Reading a nanobody interface on a PRC-barrel domain-containing protein

The starting design was a nanobody of 124 residues that sat with all three of its binding loops, the CDRs, against a PRC-barrel domain-containing protein.

The nanobody began as: EVQLVESGGGLVQPGGSLRLSCAASGFDSSIPSDIGWVRRAPGKGEELVARLDPYIGDTSYADSVKGRFTISADISKNTAYLQMNSLRVEDTAVYYCARSPGVILGPGPQWQYWGQGTLVTVSS

The target was: MVSMLAEITELYDTKVYSDKGILIGAVKDIILDTDEQSIYGLYIENTNQDLVEGGSAISIPFRWIKAVGEIILLKKFPQKVKVPQTKDEI

The predicted pose of the binder on its target:
Amino acid sequence: MVSMLAEITELYDTKVYSDKGILIGAVKDIILDTDEQSIYGLYIENTNQDLVEGGSAISIPFRWIKAVGEIILLKKFPQKVKVPQTKDEI
Amino acid sequence: EVQLVESGGGLVQPGGSLRLSCAASGFDSSIPSDIGWVRRAPGKGEELVARLDPYIGDTSYADSVKGRFTISADISKNTAYLQMNSLRVEDTAVYYCARSPGVILGPGPQWQYWGQGTLVTVSS
Repeated sequence: MVSMLAEITELYDTKVYSDKGILIGAVKDIILDTDEQSIYGLYIENTNQDLVEGGSAISIPFRWIKAVGEIILLKKFPQKVKVPQTKDEI
Repeated sequence: EVQLVESGGGLVQPGGSLRLSCAASGFDSSIPSDIGWVRRAPGKGEELVARLDPYIGDTSYADSVKGRFTISADISKNTAYLQMNSLRVEDTAVYYCARSPGVILGPGPQWQYWGQGTLVTVSS
């Protein structure tokens, strides 16, 4: 991970791309790890259905980030994330 | 159904070693998830001892165990390990294997899936 200081508000709405350059979605929020007193990662509410089943919301650990600039680029992302079927999807 | 089963706990003398195993089943491999070892000692809260992100190969350790414990995984066996060396009396605890839901679909605890625990006793 390249160490860079950034304002959290500058991350909101930033587009996030997979390691293959495919748009995943835009940052909706930042997730905190209150037990570790640290930032866990990025929350993306509306995701690319080609990468995430159903366009479901996902959280991406901050350690998966390769670069932050006008966009966010990840080190890796699965070709397809399948979402487990649950009773709570309604 | 997601299941985690720990093994390898027992009684060991100070300075000894143990290797804990955590066999997992029911996980969808298309959802990358973190693996954790959490311990609970009598009169203490929970302590996250080690974390492994097997997807990118990142690890972290509690300061109390750095240099003595190593977390690892064998993805082909769907099994995680905690190698515990140079054990001390204060390492006595119930050790739990934990898994994150991976790419979290909503708010909730980071460690959603837990095993039943395995007891490690370090005593002369």

Every structure and outcome here was computed, and none was measured in an experiment. Numbering runs sequentially along each chain, with no antibody scheme.

The binder's Asp34 and Asp53 formed salt bridges with the target's Arg63, on a helix, while its Pro32, Tyr55 and Ile56 gathered around the neighbouring Trp64. In CDR3, Ile104 made a backbone-to-backbone hydrogen bond with Ser59 on a target strand.

The first step changed aspartate 34 to lysine, isoleucine 56 to threonine and glutamine 110 to lysine. On the target, the aspartate had paired with Arg63, the isoleucine had touched Arg63, Trp64 and Lys76, and the glutamine had grazed Asp33 and Tyr40. The predicted outcome was a less stable complex, so the start remained the working design. No reliable pose emerged. Lysine facing Arg63 may have turned attraction into repulsion, though it was not tested alone.

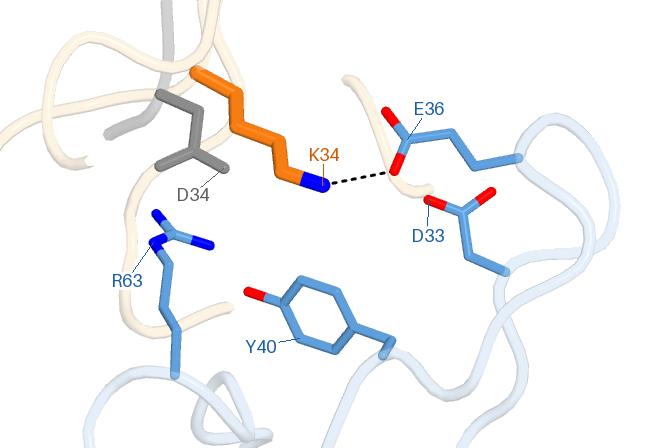
Aspartate 34 to lysine near target Asp33, Glu36, Tyr40 and Arg63, with the old side chain gray, the new one orange and the target's residues blue. Each close-up shows one of several predicted models, with close polar atoms joined by dashes; the discussion ignores those that don't recur across predictions.

Next came tyrosine 55 to phenylalanine, in CDR2. The tyrosine had rested against target Trp64, Lys76, Phe77 and Pro78, hydrogen bonding to the backbone of Phe77. Under this mutation, predicted affinity moved upward, and the variant became the working design. Phenylalanine lost that bond but kept the packing and a backbone hydrogen bond to target Lys76. Perhaps the hydroxyl had never repaid the cost of leaving water for this largely nonpolar patch.

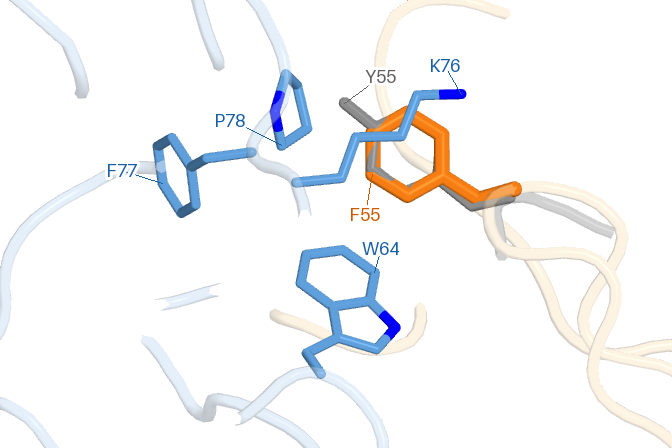
Tyrosine 55 to phenylalanine among target Trp64, Lys76, Phe77 and Pro78.

In CDR3, a step changed isoleucine 104 to arginine and proline 107 to arginine. The isoleucine had lain against target Ser59, Trp64 and Val81, the proline against target Tyr43. If I had to sum up the prediction in a word, it'd be better, and both were kept. Arg104 retained the backbone bond and hydrogen bonded to target Tyr40, Arg107 formed a salt bridge with target Asp29, and the binder's Val103 reached target Ile60. Either new polar interaction could have helped.

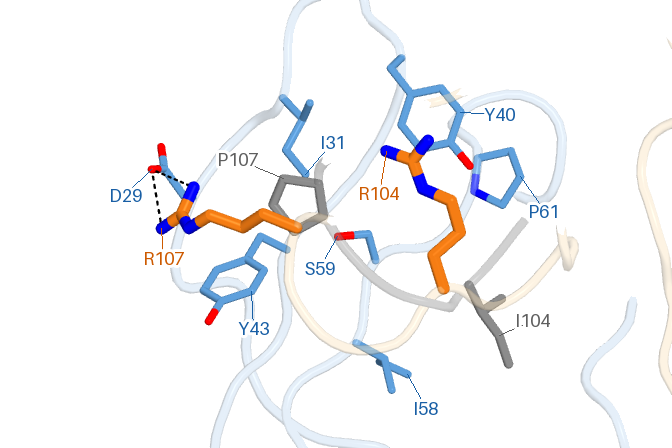
Isoleucine 104 to arginine and proline 107 to arginine, with target Asp29, Tyr40, Tyr43 and Ser59.

Then came arginine 51 to serine, phenylalanine 55 to leucine and leucine 105 to tryptophan. The old residues had met, respectively, the target's like-charged Arg63, its Trp64 patch, and its Val83 and Pro84. The computed outcome was a greatly destabilized complex, and the mutations were dropped. With no trustworthy pose, I can only suggest that the lost ring or tryptophan's bulk outweighed any relief from charge repulsion.

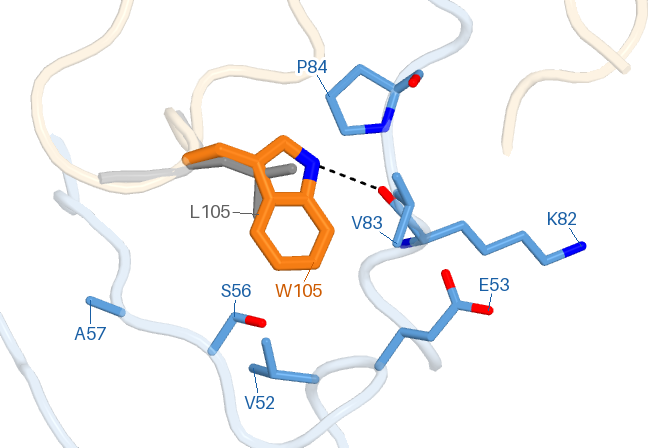
Leucine 105 to tryptophan near target Ala57, Lys82, Val83 and Pro84.

The following step changed isoleucine 31 to methionine, glycine 102 to alanine and glutamine 110 to glycine. The isoleucine by then had no steady partner, and the others only brushed the surface around target Tyr40. Modelled affinity rose, and this became the working design. Met31 touched target Val81, while Ala102 met target Trp64 and bonded through its backbone to target Tyr40. Gly110 made no lasting contact, but the binder's Ser30 gained a hydrogen bond to target Lys82. Added nonpolar packing plausibly contributed.

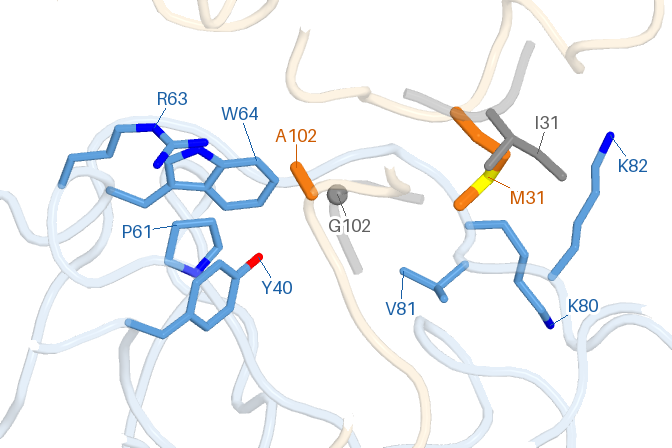
Glycine 102 to alanine and isoleucine 31 to methionine, with target Tyr40, Trp64, Val81 and Lys82.

Another step combined isoleucine 56 to leucine, glycine 108 to threonine and tyrosine 113 to phenylalanine. Only the isoleucine had made firm contact, with target Arg63 and Trp64. In a word, the prediction was worse, and the working design stood. Leu56 additionally reached target Lys75 and Lys76, but the binder's Asp58 and Val103 lost their packing against target Arg63 and Ile60, which may have been a poor trade.

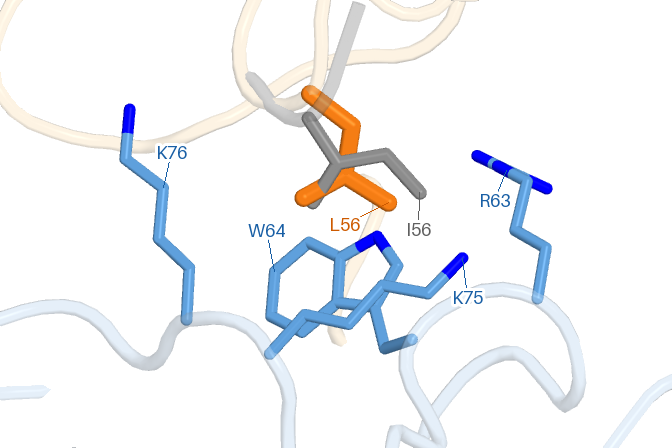
Isoleucine 56 to leucine beside target Arg63, Trp64, Lys75 and Lys76.

Next were serine 30 to aspartate, phenylalanine 55 to leucine and valine 103 to isoleucine. On the target, the serine had bonded to Lys82, the ring had covered the Trp64 patch, and the valine had nestled among Ile58, Ile60, Trp64 and Val81. The mutations were predicted to destabilize the complex severely and were discarded. No dependable pose was available, but crowding at 103 and the missing ring were both candidates.

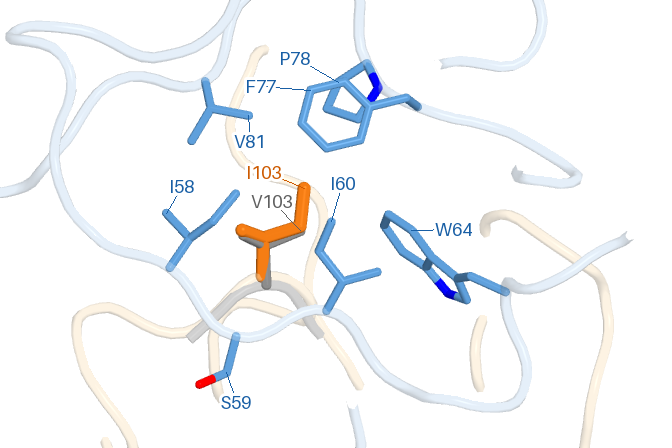
Valine 103 to isoleucine among target Ile58, Ile60, Trp64 and Val81.

The step after that changed serine 30 to threonine, alanine 102 to valine and leucine 105 to isoleucine. Their target partners had been Lys82 for the serine, Tyr40 and Trp64 for the alanine, and Val83 and Pro84 for the leucine. Expected affinity moved upward, and all three entered the working design. Thr30 kept its bond, Ile105 held only target Val83, and Val102 lay against target Pro61 and Trp64. Fuller packing at 102 may have outweighed lost contacts, including those with target Tyr40.

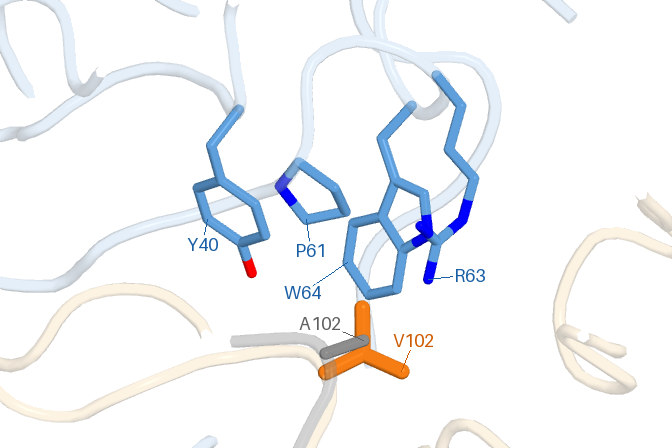
Alanine 102 to valine with target Tyr40, Pro61, Arg63 and Trp64.

Isoleucine 56 to leucine then returned, with aspartate 58 to serine and valine 102 to asparagine. The isoleucine and aspartate had flanked target Arg63, and the valine had covered target Pro61 and Trp64. My word for the computed result would be worse, and nothing was kept. Leu56 again reached the target lysines, Ser58 scarcely met Arg63, and Asn102 kept valine's neighbours. Removing a charge near arginine, or pressing an amide against nonpolar rings, could have been costly.

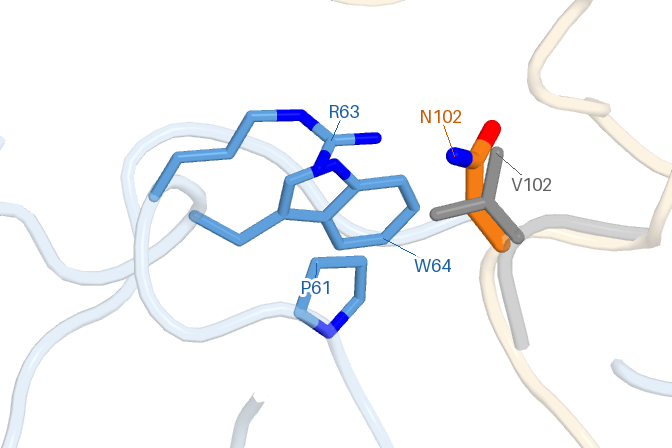
Valine 102 to asparagine near target Pro61, Arg63 and Trp64.

A single mutation followed, arginine 104 to tyrosine. The arginine's only steady contact by then was its backbone bond with target Ser59. The predicted outcome was a far less stable complex, so arginine stayed. Tyrosine made the same bond, and the contacts did not explain the loss.

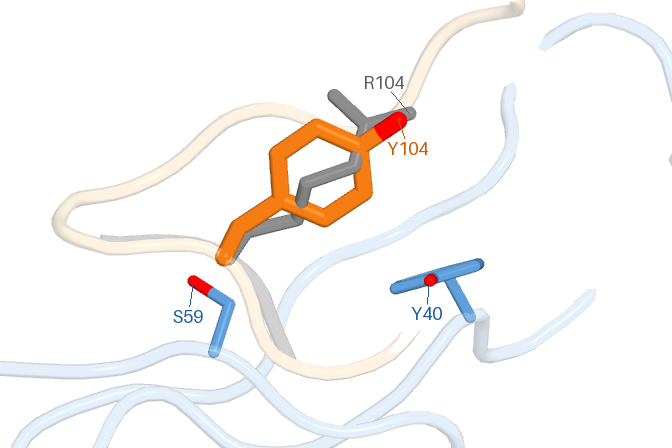
Arginine 104 to tyrosine beside target Tyr40 and Ser59.

Back in CDR2, aspartate 58 to leucine replaced a residue that had leaned on target Arg63. Under this mutation, predicted affinity moved downward, and aspartate was retained. Leucine still touched Arg63, suggesting that a negative charge there was useful even without a salt bridge.

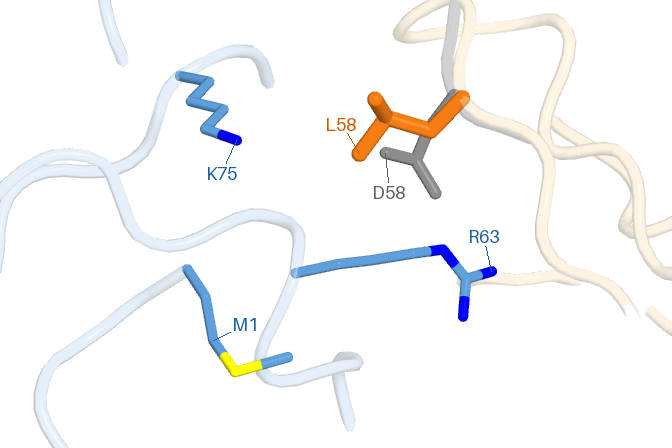
Aspartate 58 to leucine with target Met1, Arg63 and Lys75.

Then came threonine 30 to proline, arginine 51 to asparagine and aspartate 53 to asparagine. On the target, the threonine had bonded to Lys82, the arginine had sat against Arg63, and the aspartate had linked Arg63 and Trp64 through a salt bridge and a hydrogen bond. Summed up briefly, the prediction was far worse, and the set was rejected. The pose was uncertain, but neutralizing Asp53 was a plausible cause, as was proline's constraint on CDR1.

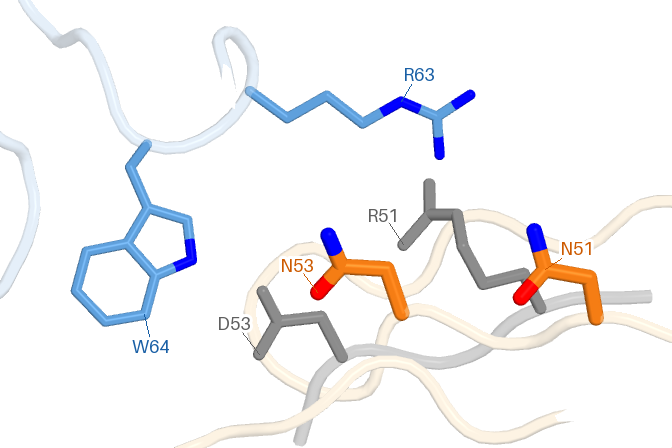
Aspartate 53 to asparagine and arginine 51 to asparagine, near target Arg63 and Trp64.

The next step paired isoleucine 56 to alanine with arginine 107 to tyrosine. The isoleucine had pressed on target Arg63 and Trp64, while the arginine by then only skimmed target Ser59. The pair destabilized the modelled complex and was not kept. Tyr107 hydrogen bonded to target Asp29 and touched target Ile31 and Tyr43, but Ala56 hardly reached the surface. The packing lost at the helix probably mattered more.

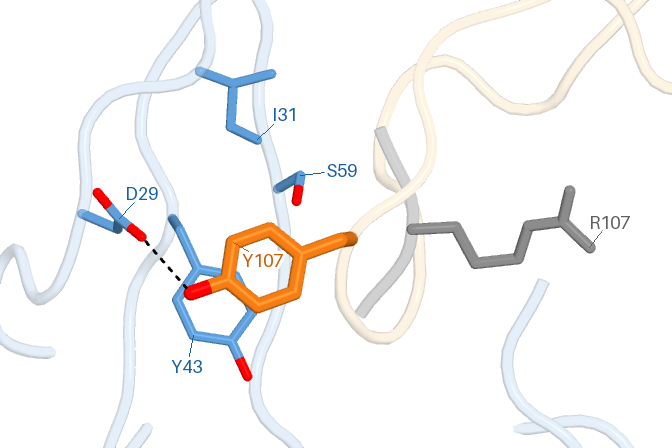
Arginine 107 to tyrosine with target Asp29, Ile31, Tyr43 and Ser59.

After that came aspartate 28 to asparagine, aspartate 53 to glutamate and arginine 104 to isoleucine. The aspartates had formed salt bridges with target Lys82 and Arg63, respectively, and the arginine's backbone had paired with target Ser59. Predicted affinity fell steeply, leaving the working design unchanged. No convincing pose formed. Glutamate may have been too long for its site, though either other mutation could have been responsible.

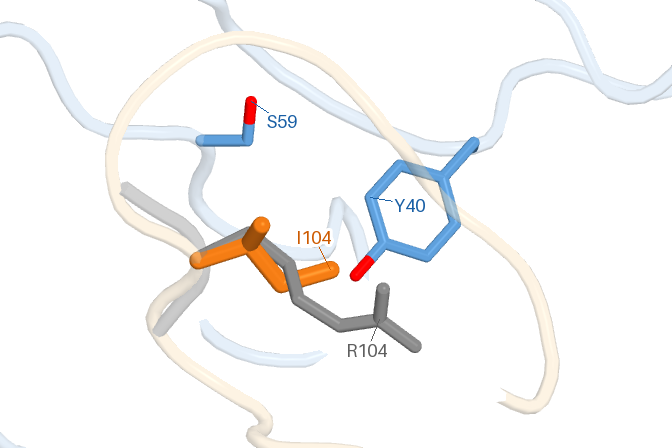
Arginine 104 to isoleucine beside target Tyr40 and Ser59.

Another step changed aspartate 53 to valine and isoleucine 105 to alanine. The aspartate had held target Arg63 and Trp64, and the isoleucine had touched target Val83. I'd sum up this prediction as much worse, and neither was carried forward. The binder could not be placed reliably. Valine could supply neither of aspartate's polar bonds and alanine offered less surface, so both may have hurt.

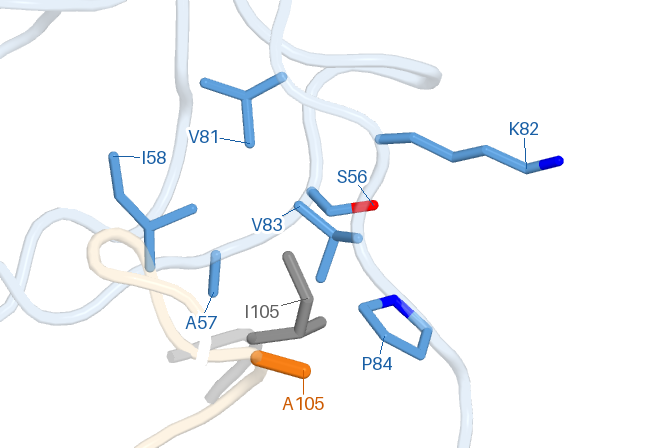
Isoleucine 105 to alanine near target Ala57, Ile58, Val83 and Pro84.

Methionine 31 to glutamate was then combined with phenylalanine 55 to leucine and arginine 104 to serine. The old residues had engaged, in turn, the target's Val81 and Lys82, its Trp64 patch, and its Ser59. The computed outcome was strong destabilization, and the working design stood. Glu31 had no steady partner, Leu55 lost target Phe77 and Pro78, and Ser104 kept the backbone bond. Every variant with Leu55 fared far worse, hinting that the ring mattered, though that mutation never came alone.

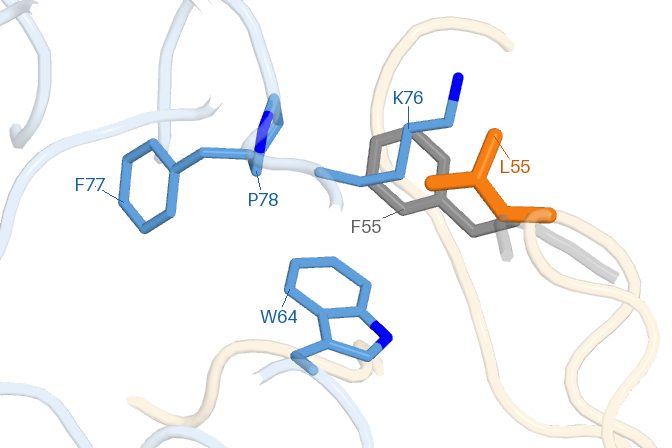
Phenylalanine 55 to leucine among target Trp64, Lys76, Phe77 and Pro78.

A further step changed threonine 30 to asparagine, arginine 104 to serine and isoleucine 105 to leucine, whose target partners had been Lys82, Ser59 and Val83. Expected affinity moved sharply downward, and the mutations were dropped. Asn30 lost the hydrogen bond and the binder's Met31 also left target Lys82, while Ser104 kept its backbone bond and Leu105 added target Pro84. A looser CDR1 may have contributed, but so may the missing arginine, since every variant that replaced it fared far worse.

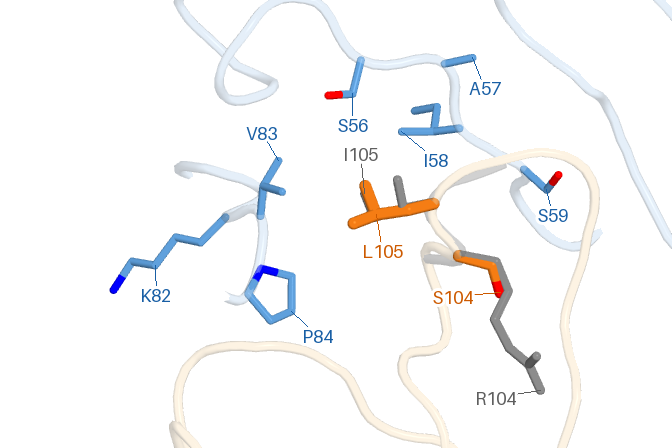
Isoleucine 105 to leucine and arginine 104 to serine, with target Ser59, Lys82, Val83 and Pro84.

The best design overall was therefore the one from the eighth step, predicted to be far better than the start. It differed by carrying Thr30, Met31, Phe55, Val102, Arg104, Ile105, Arg107 and Gly110.

Its sequence was: EVQLVESGGGLVQPGGSLRLSCAASGFDSTMPSDIGWVRRAPGKGEELVARLDPFIGDTSYADSVKGRFTISADISKNTAYLQMNSLRVEDTAVYYCARSPVVRIGRGPGWQYWGQGTLVTVSS

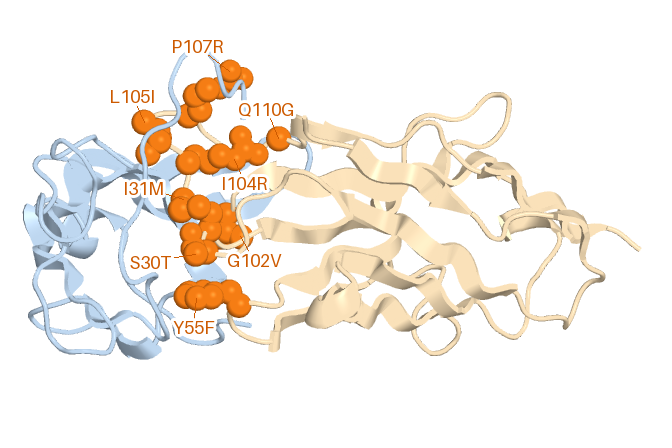
The whole final complex, with the target pale blue, the binder pale orange and side chains that differ from the start as orange spheres.

So what did this target want? Around its Arg63, the predictions favored aspartates at binder positions 34, 53 and 58. Around its Trp64, they favored nonpolar side chains: phenylalanine at 55, isoleucine at 56 and compact valines at 102 and 103. At the edges, the favored design met target Lys82 with Asp28, Thr30 and Met31, covered target Val83 with Ile105, and paired its CDR3 backbone with target Ala57 and Ser59. Arginine was preferred at binder position 104, for reasons the contacts left unclear.

The predictions argued most directly against tyrosine at 104 and leucine at 58, each tested alone. With less certainty, because the mutations came in groups, they argued against disturbing the other acids near Arg63, removing the ring at 55, shrinking the side chain at 56 or making 102 polar. New contacts at the rim did not appear to repay losses around the target's helix.